The starting design was a 120-residue nanobody, modelled against a bacterial protein of the nuclear transport factor 2 family. It sat with all three binding loops, CDR1 to CDR3, on a patch of target helix and neighbouring loops. All structures and binding outcomes described here were computed, and none was measured.

Target sequence: MGAEENKRIAIETWSAMGKGQLDAAMANMSDNVSWLVPGTIPGVSGVKRGKEEIRKFMSGIGQVFPEGLQSEVRKSYVDGDTVILELVNRGKVANGKFYENDYCFVFEFEAGKIRRIREYVDTQKAKEILFS

Starting binder: EVQVVESGGGLVQPGGSLRLSCAASGFTLDPDRISVGWYRQAPGNQHERVAIIINRDITFYPDSVKGRFTISRDNAKNTGYLQMNSLKSEDTAVYYCAAQDFWNLQDVYWGQGTQVTVSS

With residues numbered sequentially along each chain, the site centred on target Gln63. In CDR1, Asp32 made a backbone hydrogen bond to it and a salt bridge with target Lys56. In CDR2, Ile54 and Asn55 also gathered around Gln63, while Phe60 rested on target Ala94 and Asn95, and framework Arg49 hydrogen-bonded to the Ala94 backbone. In CDR3, Phe102 covered target Ser59, Gly62, Gln63 and Pro66, Trp103 lay against target Arg55 and Lys56, and Leu105 met target Gly20. Each variant was compared with the parent sequence, meaning the best design up to that point.

The binder was first changed from proline 31 to alanine, and what followed for predicted binding was a large impairment. Pro31, in CDR1, had only grazed target Gln63, yet the variant had no reliable placement on the target. So faint a contact did not explain the loss. Proline restricts its own backbone and may have been holding the loop in shape.

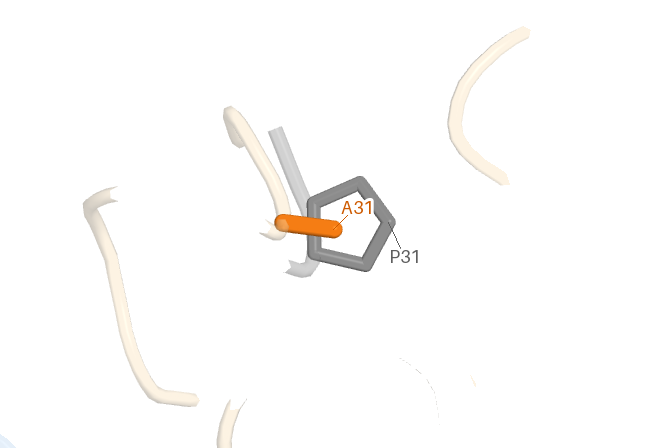
Proline 31 to alanine, with the old side chain gray and the new one orange; target residues, blue in close-ups, are too distant to be drawn here. Here and below, any dashes link polar atoms that lie close in one sampled model; the text follows the consensus of the predictions, so the two can differ.

With phenylalanine 60 changed to leucine, affinity was expected to decrease sharply. The CDR2 ring had lain against target Ala94 and Asn95, and without it no convincing bound arrangement emerged. Leucine is hydrophobic too, but its branched tip probably made a poor replacement for a broad, flat face against this loop.

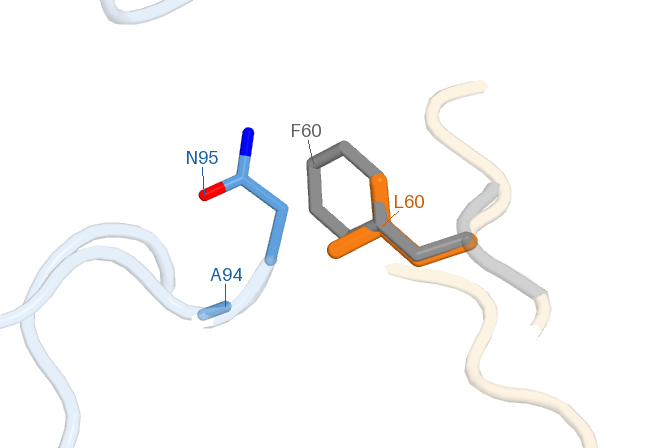
Phenylalanine 60 to leucine, overlaid on the parent's pose, with target Ala94 and Asn95.

Under the substitution of isoleucine 34 to leucine, the modelled interface became far weaker. This CDR1 residue had only brushed target Gln63, but moving its side-chain branch left the binder without a dependable position. The two residues share size and hydrophobic character, and the contacts offered no explanation.

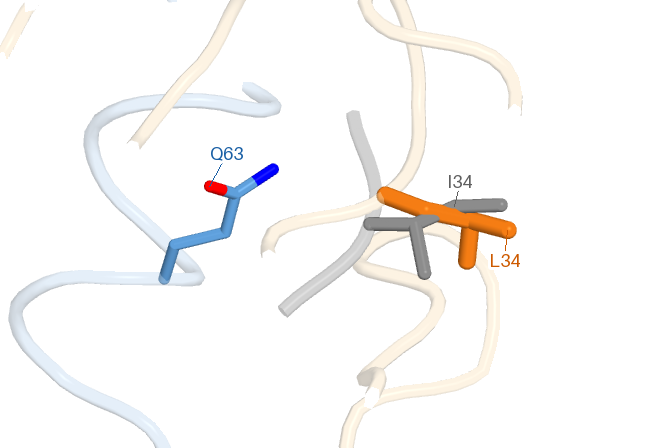
Isoleucine 34 to leucine, with target Gln63.

Changing leucine 105 to isoleucine brought a severe impairment in computed binding. Leu105, in CDR3, had rested on target Gly20, whereas the variant could not be placed with confidence. Packing against glycine means fitting closely to the backbone, and isoleucine, which branches nearer its own main chain, may have fitted less well.

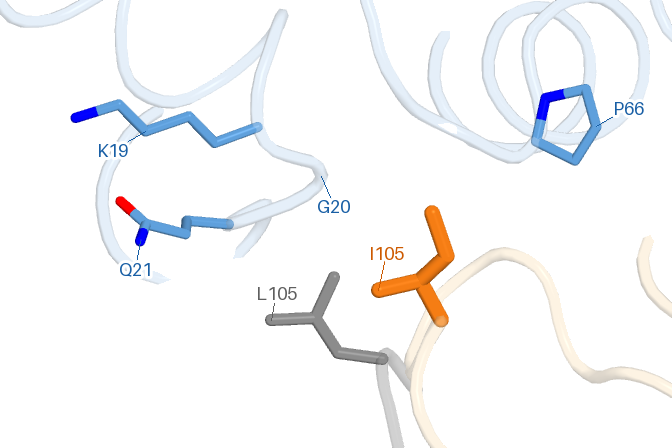
Leucine 105 to isoleucine, overlaid on the parent's pose, with target Lys19, Gly20, Gln21 and Pro66.

On going from aspartate 32 to asparagine, predicted affinity fell steeply. Asp32 had packed against target Lys56, paired with its positive charge and made a backbone hydrogen bond to target Gln63. The variant found no trustworthy binding mode. Asparagine keeps roughly the same shape but has no charge, which suggested that the salt bridge was an important anchor for CDR1.

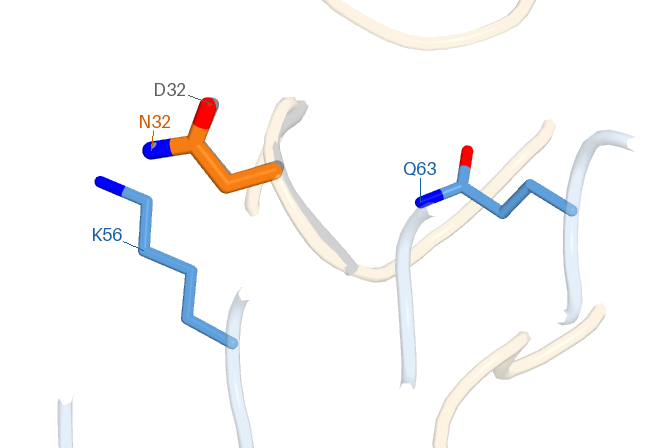
Aspartate 32 to asparagine, overlaid on the parent's pose, with target Lys56 and Gln63.

With the substitution of phenylalanine 60 to serine, the interface was predicted to become much weaker. The binder's position on the target became uncertain. A small, polar serine offers little surface to lay against target Ala94 and Asn95, so this result, like the leucine one, pointed to the value of the ring.

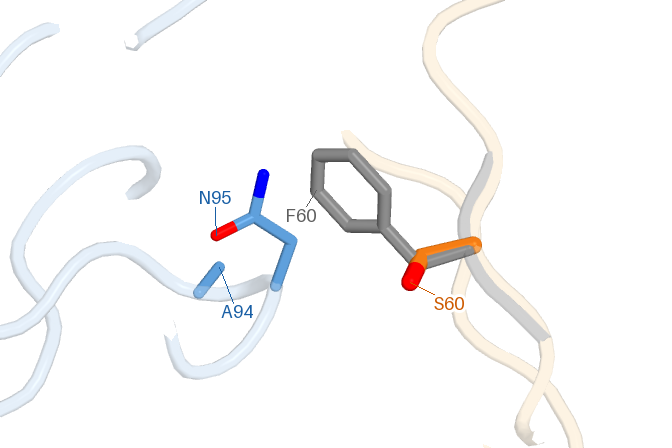
Phenylalanine 60 to serine, overlaid on the parent's pose, with target Ala94 and Asn95.

The binder was next changed from phenylalanine 60 to tyrosine, and predicted binding was enhanced. Tyrosine kept the packing on target Ala94 and Asn95 and added a hydrogen bond to the backbone of target Leu130. Elsewhere, binder Phe102 gained a backbone hydrogen bond to target Ser59. The likely advantage was a polar hydroxyl added without giving up the aromatic face. This variant became the parent sequence.

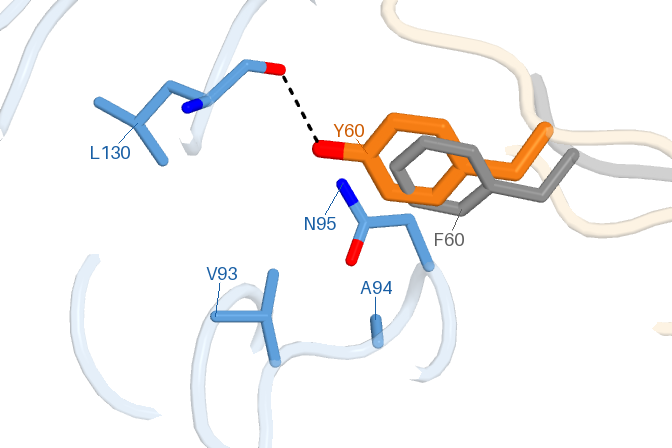
Phenylalanine 60 to tyrosine, with target Val93, Ala94, Asn95 and Leu130.

With phenylalanine 102 changed to glycine, affinity was expected to increase greatly. The CDR3 phenylalanine had covered target Ser59, Gly62, Gln63 and Pro66 and hydrogen-bonded to Ser59. Glycine only skimmed target Leu22, Met58, Ser59, Gly62 and Gln63, but other contacts shifted. Binder Arg33 gained packing on target Ser59 and a backbone hydrogen bond to Gln63, and binder Ile54 reached target Ala94. Binder Trp103 lost its backbone hydrogen bond to target Arg55 and its packing on Lys56.

For all its contacts, the bulky ring may have kept the other loops from settling, or glycine may have allowed CDR3 a more suitable bend. Gly102 was carried forward alongside Tyr60.

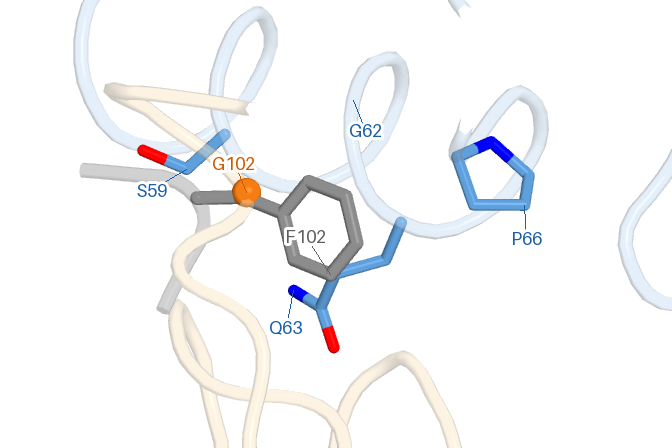
Phenylalanine 102 to glycine, with target Ser59, Gly62, Gln63 and Pro66.

Under the substitution of arginine 33 to lysine, the computed interface became far weaker. Arg33 had linked CDR1 to target Ser59 and Gln63, and the lysine variant had no reliable bound position. Both residues are positive, so charge alone was apparently insufficient. Arginine's longer reach or flat guanidinium group may have mattered.

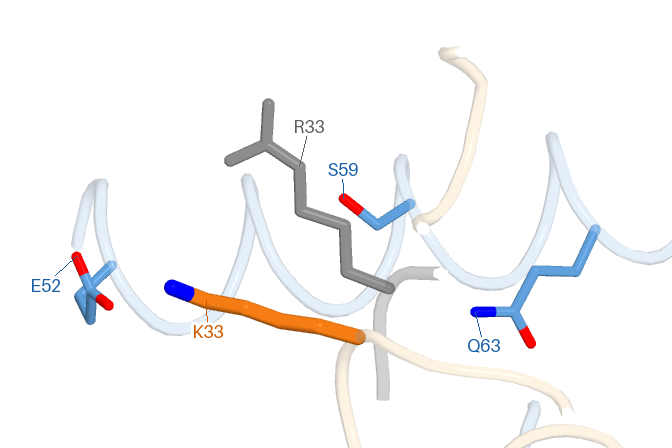
Arginine 33 to lysine, with target Glu52, Ser59 and Gln63.

Changing isoleucine 54 to valine had essentially no net effect on predicted binding. Ile54, in CDR2, had touched target Gln63, Val64 and Ala94, and the shorter valine kept only Gln63. Binder Asn55 lost its packing on Gln63 and its hydrogen bond to the target Gly60 backbone, while binder Ser35 gained packing on Gln63, perhaps in compensation. The parent sequence kept isoleucine.

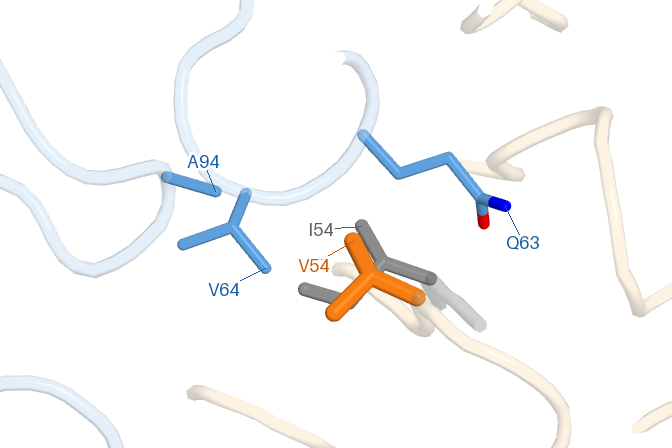
Isoleucine 54 to valine, with target Gln63, Val64 and Ala94.

On going from tryptophan 103 to glycine, predicted affinity increased. In the parent sequence, this CDR3 tryptophan lay against target Leu22, Asp23, Met26, Arg55 and Met58 and hydrogen-bonded to Asp23. Glycine instead formed a hydrogen bond between its backbone and that of target Leu22, and binder Leu105 gained the same kind of bond with target Gly20.

Removing the large ring plausibly let the main chains pair directly. The gain came even though binder Arg33 now sat near target Arg55, a potentially repulsive meeting of positive charges. Gly103 joined the parent sequence.

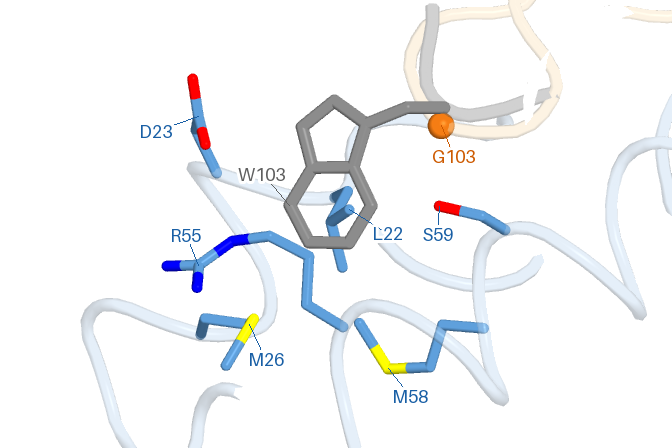
Tryptophan 103 to glycine, with target Leu22, Asp23, Met26, Arg55, Met58 and Ser59.

With the substitution of proline 31 to glutamine, the modelled interface became much weaker. Proline had made only glancing contact with target Gln63, and the variant could not be positioned convincingly. Glutamine offers length and hydrogen-bonding groups, but these presumably could not replace the backbone restraint of proline's ring.

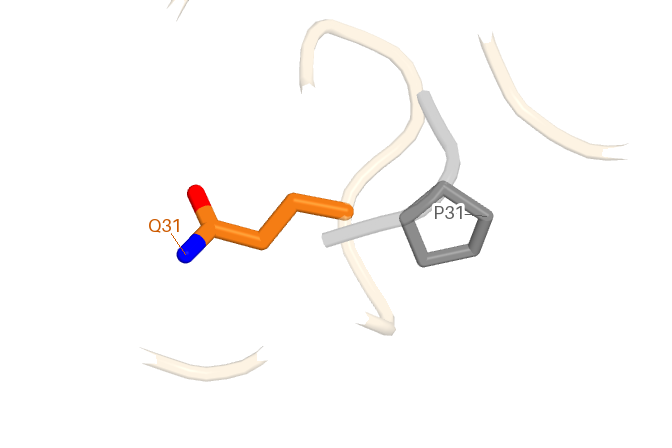
Proline 31 to glutamine, overlaid on the parent's pose, with no target residue near enough to draw.

The binder was then changed from tyrosine 60 to leucine, and computed binding was impaired. Tyrosine, which by now no longer showed its hydrogen bond to target Leu130, had rested on target Ala94 and Asn95. Leucine touched both as well, but binder Ile54 lost its contact with Ala94. An aromatic ring seemed to seat this part of CDR2 better.

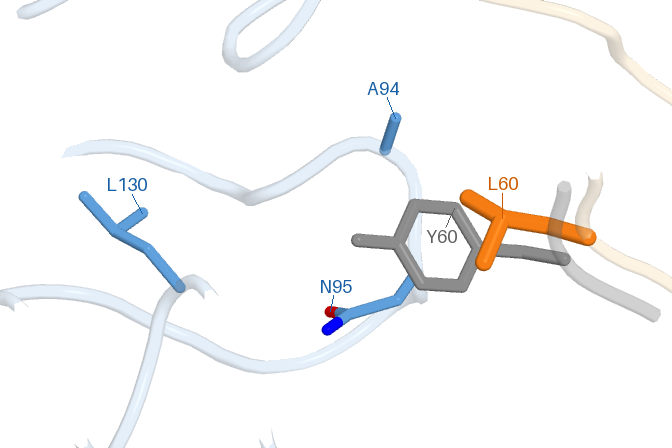
Tyrosine 60 to leucine, with target Ala94, Asn95 and Leu130.

With proline 31 changed to serine, affinity was expected to drop sharply. Proline's faint touch on target Gln63 gave way to no consistent contact, and binder Ile54 again lost target Ala94. A CDR1 substitution disturbing a CDR2 contact fitted the idea that proline helped set how the whole binder sat.

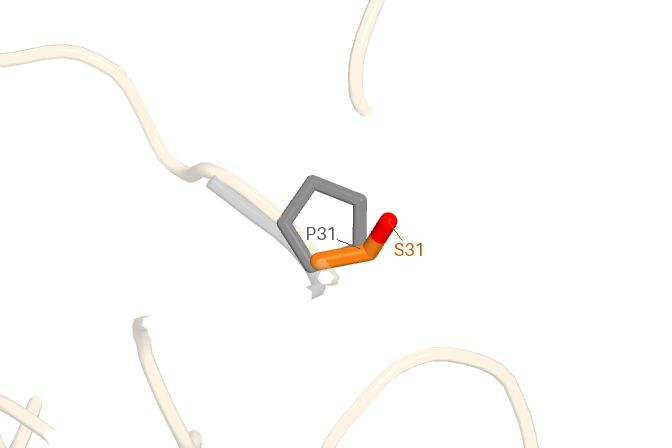
Proline 31 to serine, with the old binder overlaid on the new pose and no target residue near enough to draw.

Under the substitution of glutamine 100 to arginine, the predicted interface became far weaker. Gln100, in CDR3, had packed against target Pro66 and hydrogen-bonded to its backbone. Arginine kept the packing but lost the bond. Although arginine is a capable hydrogen-bond donor, its longer, charged side chain probably could not meet that carbonyl at a suitable distance and angle.

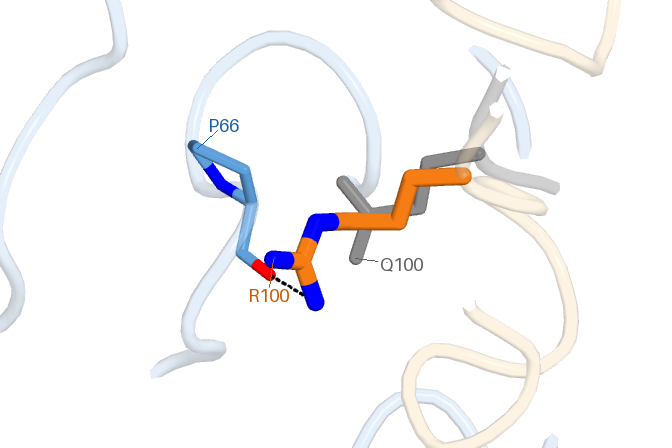
Glutamine 100 to arginine, with target Pro66.

Changing isoleucine 34 to tyrosine left modelled binding about the same. Either residue merely brushed target Gln63. Binder Ser35 gained packing on Gln63, while binder Asn55 lost a hydrogen bond to it. Binder Arg33 escaped the like charge of target Arg55 but gave up its packing on target Ser59. These shifts may have cancelled out, though they did not explain why tyrosine was tolerated when leucine, in an earlier parent sequence, was not. Isoleucine stayed.

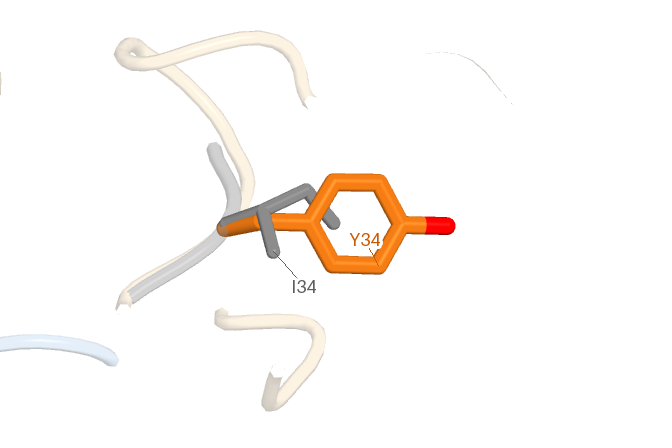
Isoleucine 34 to tyrosine, with no target residue near enough to draw.

On going from proline 31 to histidine, predicted affinity decreased greatly. Where proline had lightly touched target Gln63, histidine left the binder with no dependable placement. Small, polar and aromatic replacements had all fared badly, suggesting that what they lacked was proline's hold on the backbone.

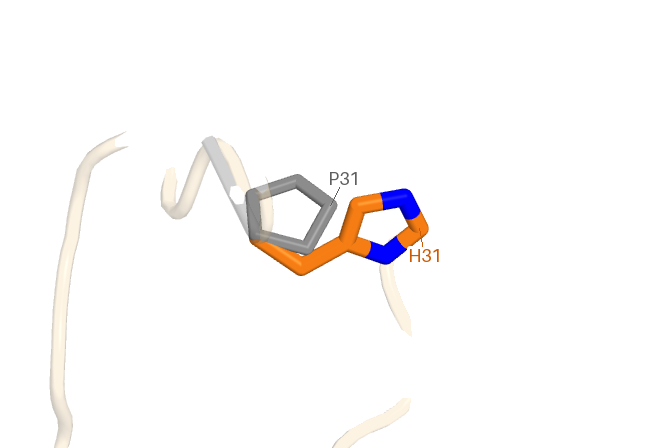
Proline 31 to histidine, overlaid on the parent's pose, with no target residue near enough to draw.

The best design overall combined phenylalanine 60 to tyrosine, phenylalanine 102 to glycine and tryptophan 103 to glycine. It was predicted to bind far better than the starting design, and its interface was modelled with confidence.

Final binder: EVQVVESGGGLVQPGGSLRLSCAASGFTLDPDRISVGWYRQAPGNQHERVAIIINRDITYYPDSVKGRFTISRDNAKNTGYLQMNSLKSEDTAVYYCAAQDGGNLQDVYWGQGTQVTVSS

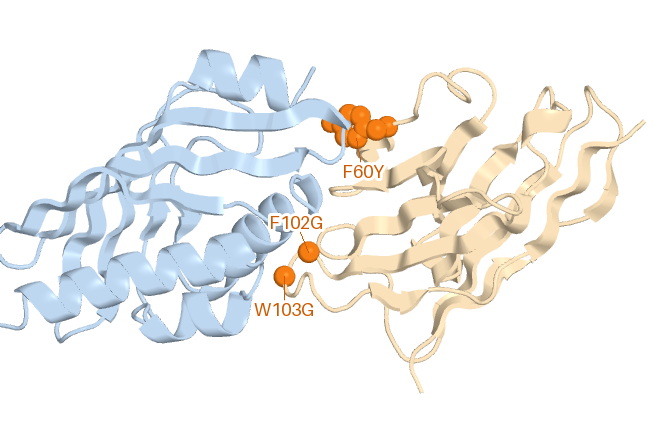
The whole final complex, with the target pale blue, the binder pale orange and the side chains that differ from the start as orange spheres.

Against this target, the predictions favored a binder that surrounded target Gln63 using residues 32, 33, 54 and 55. In CDR1 they preferred proline at 31, probably for loop shape, a negative aspartate at 32 facing target Lys56, and arginine over lysine at 33. In CDR2 they favored an aromatic ring at 60 against target Ala94 and Asn95, with tyrosine the best of those tried, while position 54 accepted isoleucine or valine. Binder Arg49 and Asn55 supplied hydrogen bonds but were never varied.

In CDR3, the predictions favored reaching the target's backbone: glutamine at 100 for target Pro66, and glycines at 102 and 103, with the main chain of Gly103 and Leu105 pairing with target Leu22 and Gly20. They argued against the large aromatic side chains at 102 and 103, however many contacts those made. They also argued against assuming that a similar residue is safe, since asparagine at 32, lysine at 33, leucine at 34 and isoleucine at 105 each carried a large predicted cost.